The target is an MmcQ-like protein, or possibly one domain of it, and the binder is a 125-residue nanobody. The site is a largely helical surface with adjoining loops, including the target's C-terminal tail, and it mixes leucines with charged and polar side chains.

Target sequence: MDIEQVRDYCLQLPGVTEDAPYGPQMVVFRIEGKIFLHLPLEYADPRISIKLPPEEGQELRERYEAVSAAYHLNKRHWNDVLIENRFSEEQIKSWILESYRLVLNGLPKRLREKYSGA

Starting nanobody: QVQLVESGGGSVQAGGSLRLSCAASGTTLSNYDLGWFRQAPGKEREGVAALRPGFGTTYYADSVKGRFTVSLDNAKNTVYLQMNSLKPEDTALYYCAATFSQASRLLSPGSYDYWGQGTQVTVSA

Computed backbone of the complex, before any changes:
Amino acid sequence: MDIEQVRDYCLQLPGVTEDAPYGPQMVVFRIEGKIFLHLPLEYADPRISIKLPPEEGQELRERYEAVSAAYHLNKRHWNDVLIENRFSEEQIKSWILESYRLVLNGLPKRLREKYSGA
Amino acid sequence: QVQLVESGGGSVQAGGSLRLSCAASGTTLSNYDLGWFRQAPGKEREGVAALRPGFGTTYYADSVKGRFTVSLDNAKNTVYLQMNSLKPEDTALYYCAATFSQASRLLSPGSYDYWGQGTQVTVSA
Repeated sequence: MDIEQVRDYCLQLPGVTEDAPYGPQMVVFRIEGKIFLHLPLEYADPRISIKLPPEEGQELRERYEAVSAAYHLNKRHWNDVLIENRFSEEQIKSWILESYRLVLNGLPKRLREKYSGA
Repeated sequence: QVQLVESGGGSVQAGGSLRLSCAASGTTLSNYDLGWFRQAPGKEREGVAALRPGFGTTYYADSVKGRFTVSLDNAKNTVYLQMNSLKPEDTALYYCAATFSQASRLLSPGSYDYWGQGTQVTVSA
């Protein structure tokens, strides 16, 4: 999966916006203002940072060399994933969706209900 | 919207097996946290088994661990509960449930937004 495919998938998710709060070299994707994916644009080996439950994130890091604790973010929840030629497109999309769903669960109920999966 | 329909309930003797099915329409179940719940007469609804398909994680109540297995068939968009070594205390109305935002407590009924109407399981001594 490449950077363009990641961006396209994120923007297909309900209520998702993109912006560059850290400058043009880093795109973030948000739901109700909360970031669920960081997309740095300058790495030779493309990667994303996603938020996962601590136990499930730890299991992925133990299983896959291409998954590591995020360098600049809360390492308990944020994971760096190398995306090019490491995983199927379906696998990366599934983990992006889990990050989106986790962040969605942290919203107040009235906001969360707007995105019930329909 | 999301609709969940349970089937496969019935009467069986203790030690027997049943497989419950929960077919979904209006969505793709692999994008949801999924749970099986049960309610016996005079008791509160309790969590039996749950699945988080995105990680393949399963959870079970202690009372059913080793006897029940939850699984998802993506092609049929159907979640299953395989119930082996059934006991009279497993007699209850069984519900399937789903929620899109990740469940905070996977065996808690309050974590789930969508519910089926239930299928009865009766285990005779």

Every structure and binding effect described here is computed, not measured. Residues are numbered sequentially along each chain, without an antibody numbering scheme. All swaps are in the nanobody, and each mutant is built on and compared with the best design so far, called the reference.

What does Thr99Val do? Thr99, in CDR3, only grazes the target's Arg101.

Prediction: The swap is expected to enhance affinity, and Val99 joins the reference. Valine is similar in size and makes the same glancing contact, so the interface does not explain the gain.

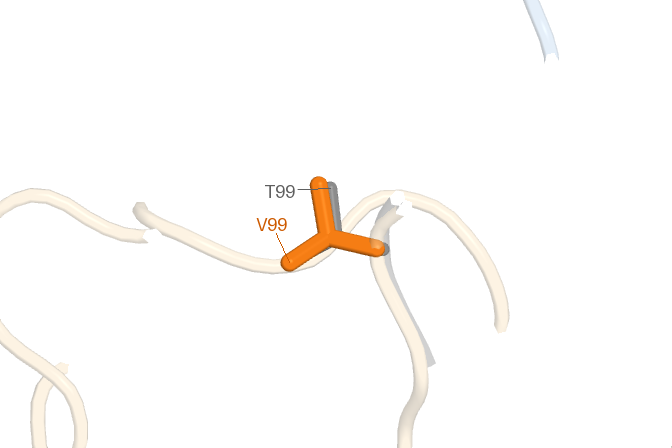
Thr99Val, with the old side chain gray and the new one orange; target residues, blue in these close-ups, are too distant to appear. Only one of the repeated predictions is pictured each time, with dashes for its possible hydrogen bonds; the discussion ignores those that don't recur across predictions.

How does Gly54Ser fare? Gly54, in CDR2, lightly brushes the target's Ser94, Trp95 and Glu98.

Prediction: The modelled interaction gets weaker. Serine hydrogen-bonds to the target's Glu98, and the binder's Tyr114 gains a bond to the tail's backbone. However, the binder's Phe55 loses contact with target Pro53, and its Thr57 loses a hydrogen bond to target Glu56. Even a small side chain here may nudge CDR2 out of place.

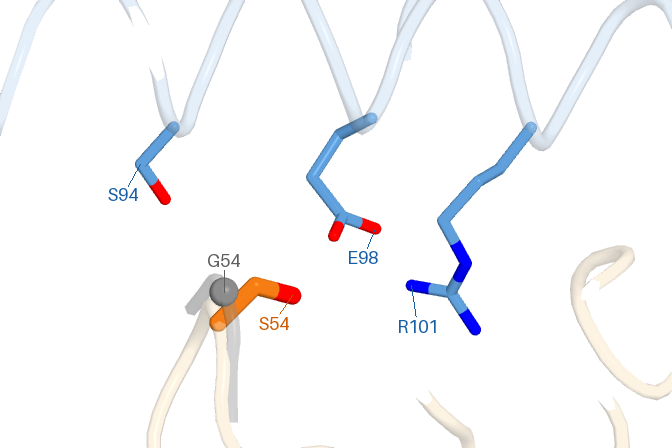
Gly54Ser beside the target's Ser94, Glu98 and Arg101.

What happens with Tyr32Val and Ser108Gly together? Tyr32, in CDR1, hydrogen-bonds to the backbone of the target's Ser116, while Ser108, in CDR3, has no steady target contact.

Prediction: This is a far poorer predicted binder, with no reliable placement on the target. Losing the ring beside the tail could be responsible, as could a glycine loosening CDR3.

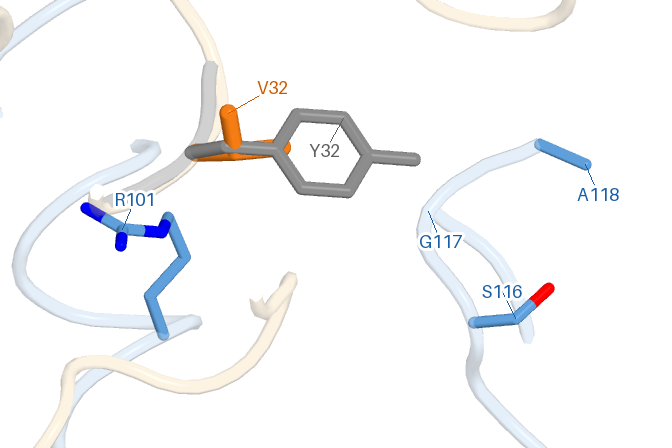
Tyr32Val laid onto the reference pose, near the target's Arg101, Ser116, Gly117 and Ala118.

What about Ser101Tyr? The binder's Ser101, in CDR3, nestles against the target's Leu104, Asn105 and Arg112.

Prediction: Expected affinity drops sharply, and no trustworthy complex emerges. The likely reason is size: a space that suits serine may have no room for an aromatic ring.

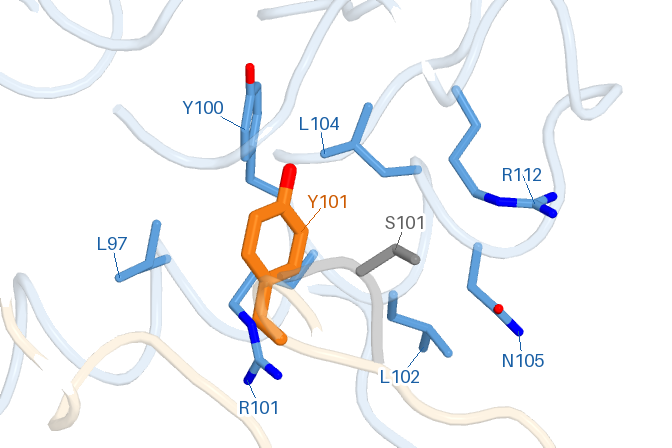
Ser101Tyr laid onto the reference pose, among target residues including Arg101, Leu104, Asn105 and Arg112.

How does Ser104Arg compare? The binder's Ser104, also in CDR3, hydrogen-bonds to the target's Asn105.

Prediction: The mutant is inferior by the score. Arginine leans on Asn105 without that hydrogen bond, and a backbone bond between the binder's Gln102 and the target's Arg101 disappears too. A short polar side chain seems to seat this loop better.

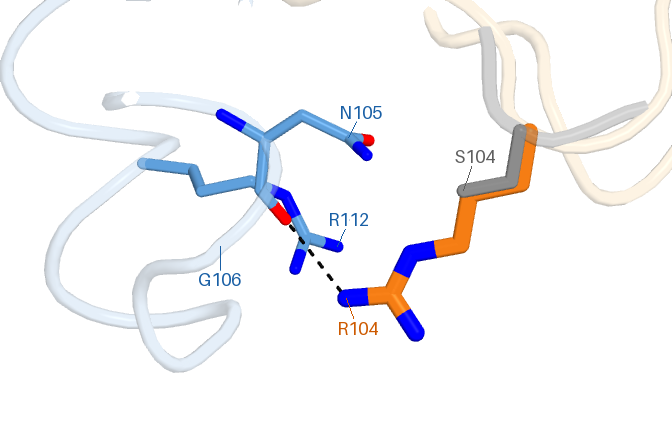
Ser104Arg with the target's Asn105, Gly106 and Arg112.

What if Phe55Gln accompanies Ser104Arg? Phe55, in CDR2, rests against the target's Leu52, Pro53, Glu56 and Glu98, and the binder's Ser104 bonds to target Asn105.

Prediction: The modelled interaction gets much weaker, with no dependable binding arrangement. Arg104 alone costs less, which suggests that polar glutamine adds to the damage by giving up nonpolar contact, although it is not tested alone.

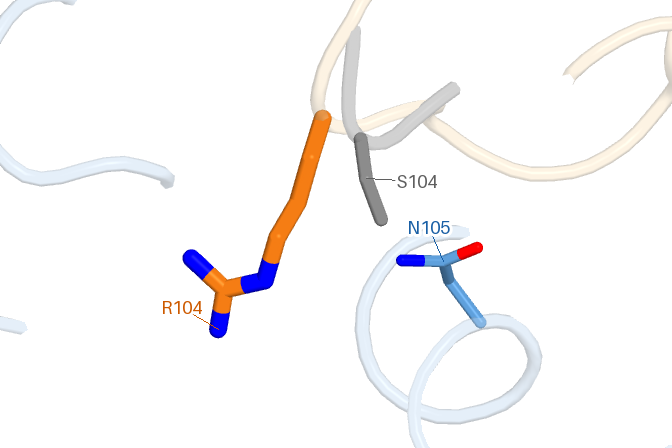
Ser104Arg from this double mutant, laid onto the reference pose beside the target's Asn105.

What comes of Phe55Leu? It replaces the same CDR2 ring, which lies across the target's Leu52, Pro53, Glu56 and Glu98.

Prediction: The swap is expected to enhance affinity greatly, and Leu55 is carried forward. Leucine lets go of Pro53 but keeps the other contacts. The backbone of the binder's Gly54 now hydrogen-bonds to target Ser94, and its Thr57 presses against target Glu56. A smaller side chain that is still hydrophobic probably lets CDR2 settle more closely.

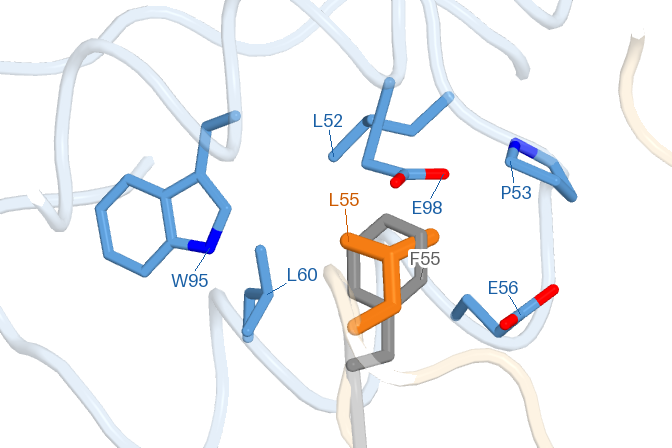
Phe55Leu amid the target's Leu52, Pro53, Glu56, Leu60, Trp95 and Glu98.

Where does Tyr32Asp lead? In the current reference, the binder's Tyr32 only skims the target's Arg101 and the tail from Ser116 to Ala118.

Prediction: The mutant is far inferior by the score, and its position on the target is uncertain. Such light contacts hardly explain so large a loss. The ring may help shape CDR1, or a negative charge may be unwelcome here.

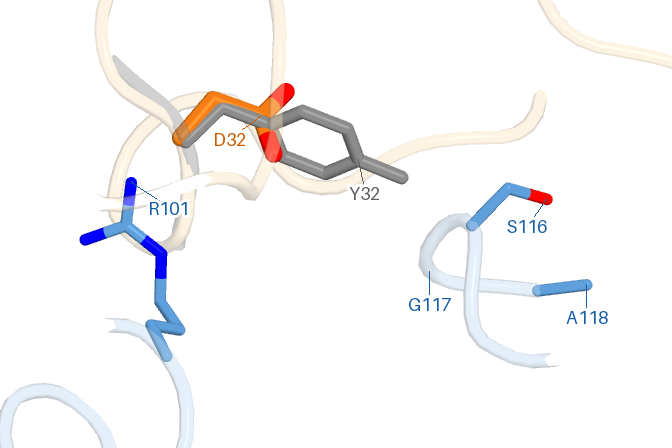
Tyr32Asp laid onto the reference pose, near the target's Arg101 and Ser116 to Ala118.

How do Ser101Trp and Tyr114Asn do as a pair? The binder's Ser101 sits against target Leu104, Asn105 and Arg112, and its Tyr114, in CDR3, hydrogen-bonds to the backbone of target Ser116.

Prediction: Together they are expected to reduce affinity severely, leaving no credible docking. Crowding by tryptophan would fit the tyrosine result at position 101, but the shorter side chain at 114 may also contribute.

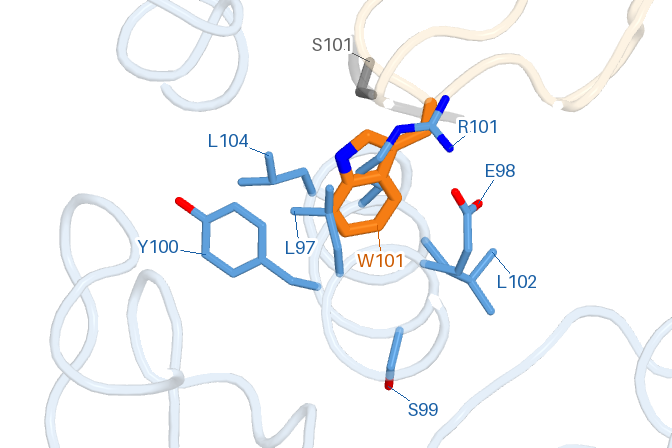
Ser101Trp laid onto the reference pose, near target residues including Leu97, Tyr100, Arg101 and Leu104.

What is the effect of Arg52Val? The binder's Arg52, in CDR2, forms a salt bridge with the target's Glu56, while lying near the like charge of target Arg101.

Prediction: The result is a much poorer predicted binder that cannot be placed with confidence. Valine has neither the reach nor the charge to pair with Glu56. That pairing apparently matters more than any repulsion from Arg101.

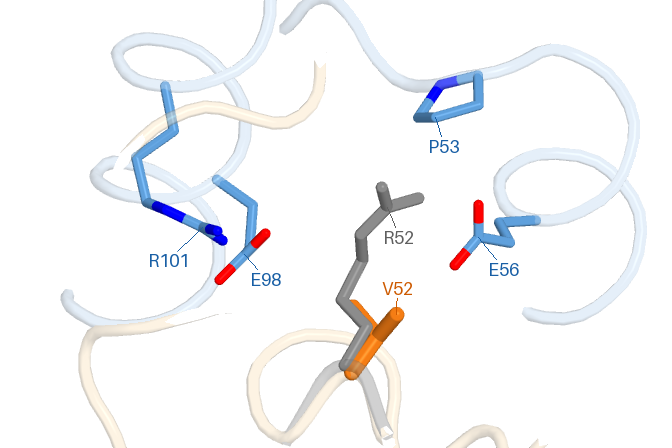
Arg52Val laid onto the reference pose, with the target's Pro53, Glu56, Glu98 and Arg101.

And Val99Asn with Tyr114Phe? The binder's Val99 just brushes target Arg101, and its Tyr114 bonds to the backbone of target Ser116.

Prediction: Modelled binding weakens greatly, and the complex is left unresolved. Phenylalanine lacks tyrosine's hydrogen-bonding hydroxyl, while asparagine lacks the beta-branched shape shared by threonine and valine. Either could matter.

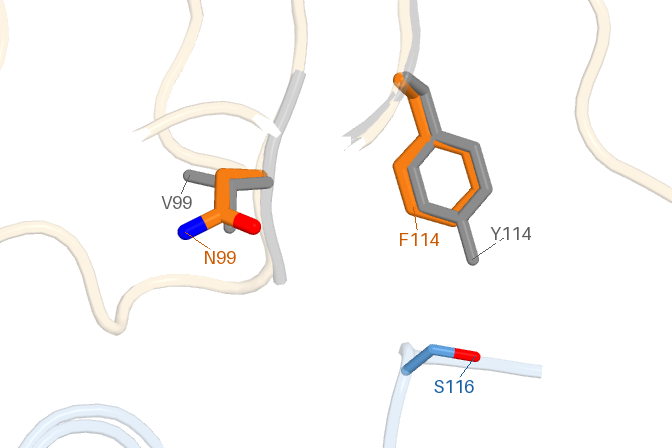
Tyr114Phe and Val99Asn laid onto the reference pose, with the target's Ser116.

What follows from Tyr32Phe plus Ser101Ala? The binder's Tyr32 skims target Arg101 and the tail, while its Ser101 meets target Leu104, Asn105 and Arg112.

Prediction: This is a better predicted binder, and both swaps enter the reference. Phe32 settles against target Gly117, and Ala101 keeps serine's contacts. Elsewhere, the binder's Thr27 gains a hydrogen bond to the Gly117 backbone, and its Arg52 now also rests on target Glu56. Each swap sheds a hydroxyl while preserving the rest of the side chain, which may allow a snugger fit, but neither can be credited separately.

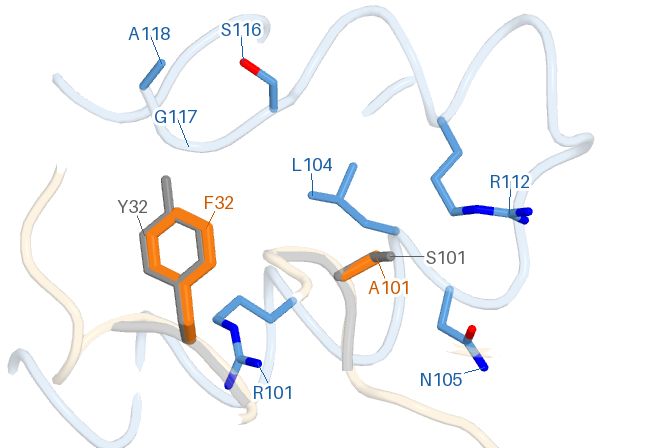
Ser101Ala and Tyr32Phe with target residues including Leu104, Asn105, Arg112 and Gly117.

How does the combination of Leu55Lys and Tyr114His behave? The binder's Leu55 contacts target Leu52, Glu56 and Glu98, whereas its Tyr114 now only grazes target Ser116.

Prediction: Computed affinity falls steeply, with no convincing bound arrangement. Despite the nearby glutamates, lysine may be a poor substitute for a hydrophobic group beside Leu52. His114 could share the blame.

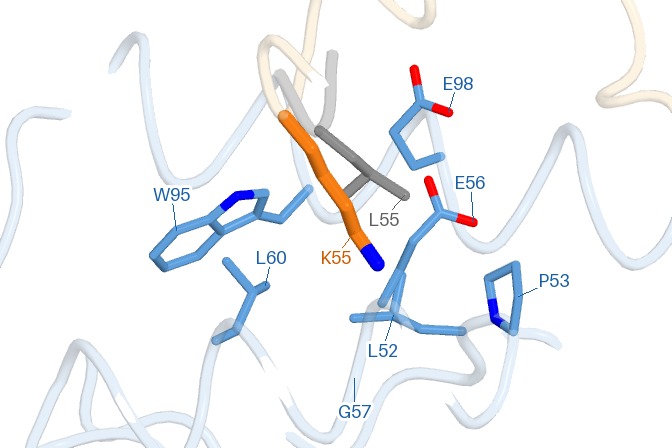
Leu55Lys laid onto the reference pose, near target residues including Leu52, Glu56, Trp95 and Glu98.

What do Leu55Phe and Gln102Tyr bring? The binder's Leu55 touches target Leu52, Glu56 and Glu98. Its Gln102, in CDR3, hydrogen-bonds to the side chain and backbone of target Glu98, lies against target Arg101 and Leu102, and shares a backbone bond with that arginine.

Prediction: By the score, the pair is far inferior. Tyrosine reaches target Pro53 and Asn105 and still bonds to Glu98, but the bonds to the target's backbone vanish. Phe55 misses Leu52, and the binder's Gly54 loses its bond to target Ser94. Phenylalanine has already trailed leucine at 55, so tyrosine's share is unclear, though its broader contact does not rescue the pair.

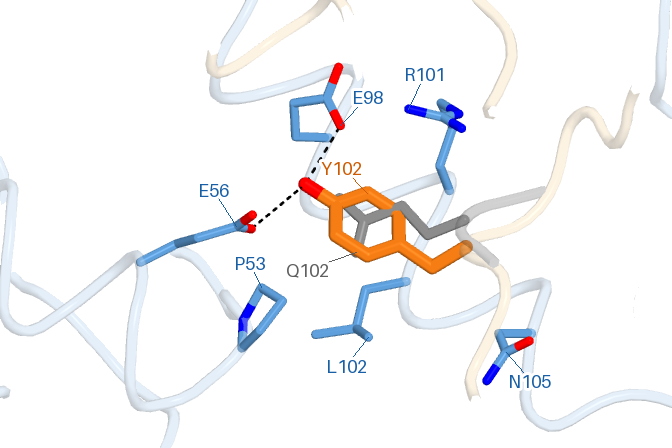
Gln102Tyr with the target's Pro53, Glu56, Glu98, Arg101, Leu102 and Asn105.

What about Leu55Ile together with Phe100Pro? The binder's Leu55 sits by target Leu52, Glu56 and Glu98. Its Phe100, in CDR3, lies among target Tyr100, Arg101, Leu104, Ser116 and Gly117, with a backbone hydrogen bond to Arg101.

Prediction: The modelled interaction gets far weaker, and no reliable complex forms. Proline removes a well-surrounded ring and constrains the backbone, making it the likelier cause, but isoleucine's different branching may also count.

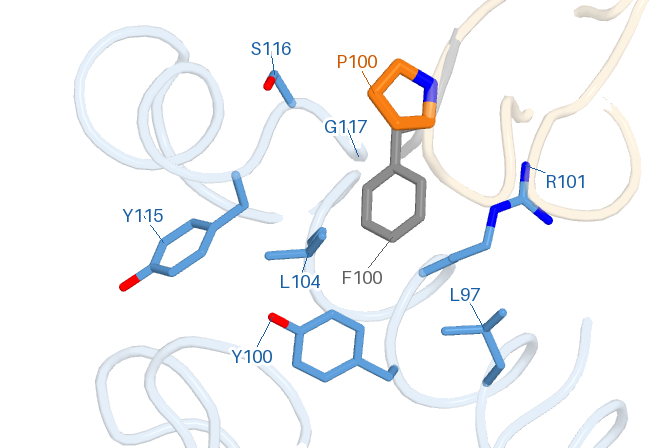
Phe100Pro laid onto the reference pose, among target residues including Tyr100, Arg101, Leu104 and Gly117.

The best design overall carries Tyr32Phe, Phe55Leu, Thr99Val and Ser101Ala. It is a far better predicted binder than the starting nanobody, and its interface is modelled with confidence.

Final nanobody: QVQLVESGGGSVQAGGSLRLSCAASGTTLSNFDLGWFRQAPGKEREGVAALRPGLGTTYYADSVKGRFTVSLDNAKNTVYLQMNSLKPEDTALYYCAAVFAQASRLLSPGSYDYWGQGTQVTVSA

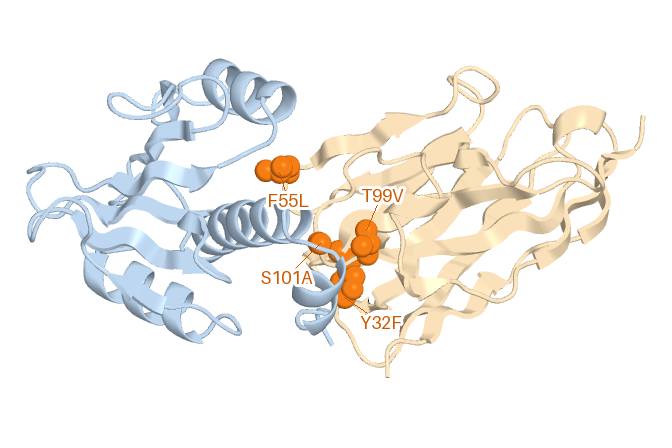
The final complex, with the target pale blue, the binder pale orange and the side chains that differ from the start as orange spheres.

So what does this target want? In CDR2, the predictions favor Arg52 paired with target Glu56, glycine at 54, and a compact hydrophobic leucine at 55 beside target Leu52. In CDR3, they favor valine at 99, a small residue at 101, and serine at 104 to bond with target Asn105. The binder's Phe100 and Gln102 grip the helix around target Arg101 and look worth keeping, although neither is swapped alone. In CDR1, the predictions favor an aromatic ring at 32 beside the target's tail, while the untested Asp33 forms a salt bridge with target Arg101.

The predictions argue against bulk at binder position 101, arginine at 104, aspartate at 32 and giving up the salt bridge at 52. Polar or charged residues at 55 and replacements for Tyr114 also look risky, though that evidence comes only from double mutants. On the whole, the models favor modest swaps that keep the binder's loops seated and their backbone hydrogen bonds intact.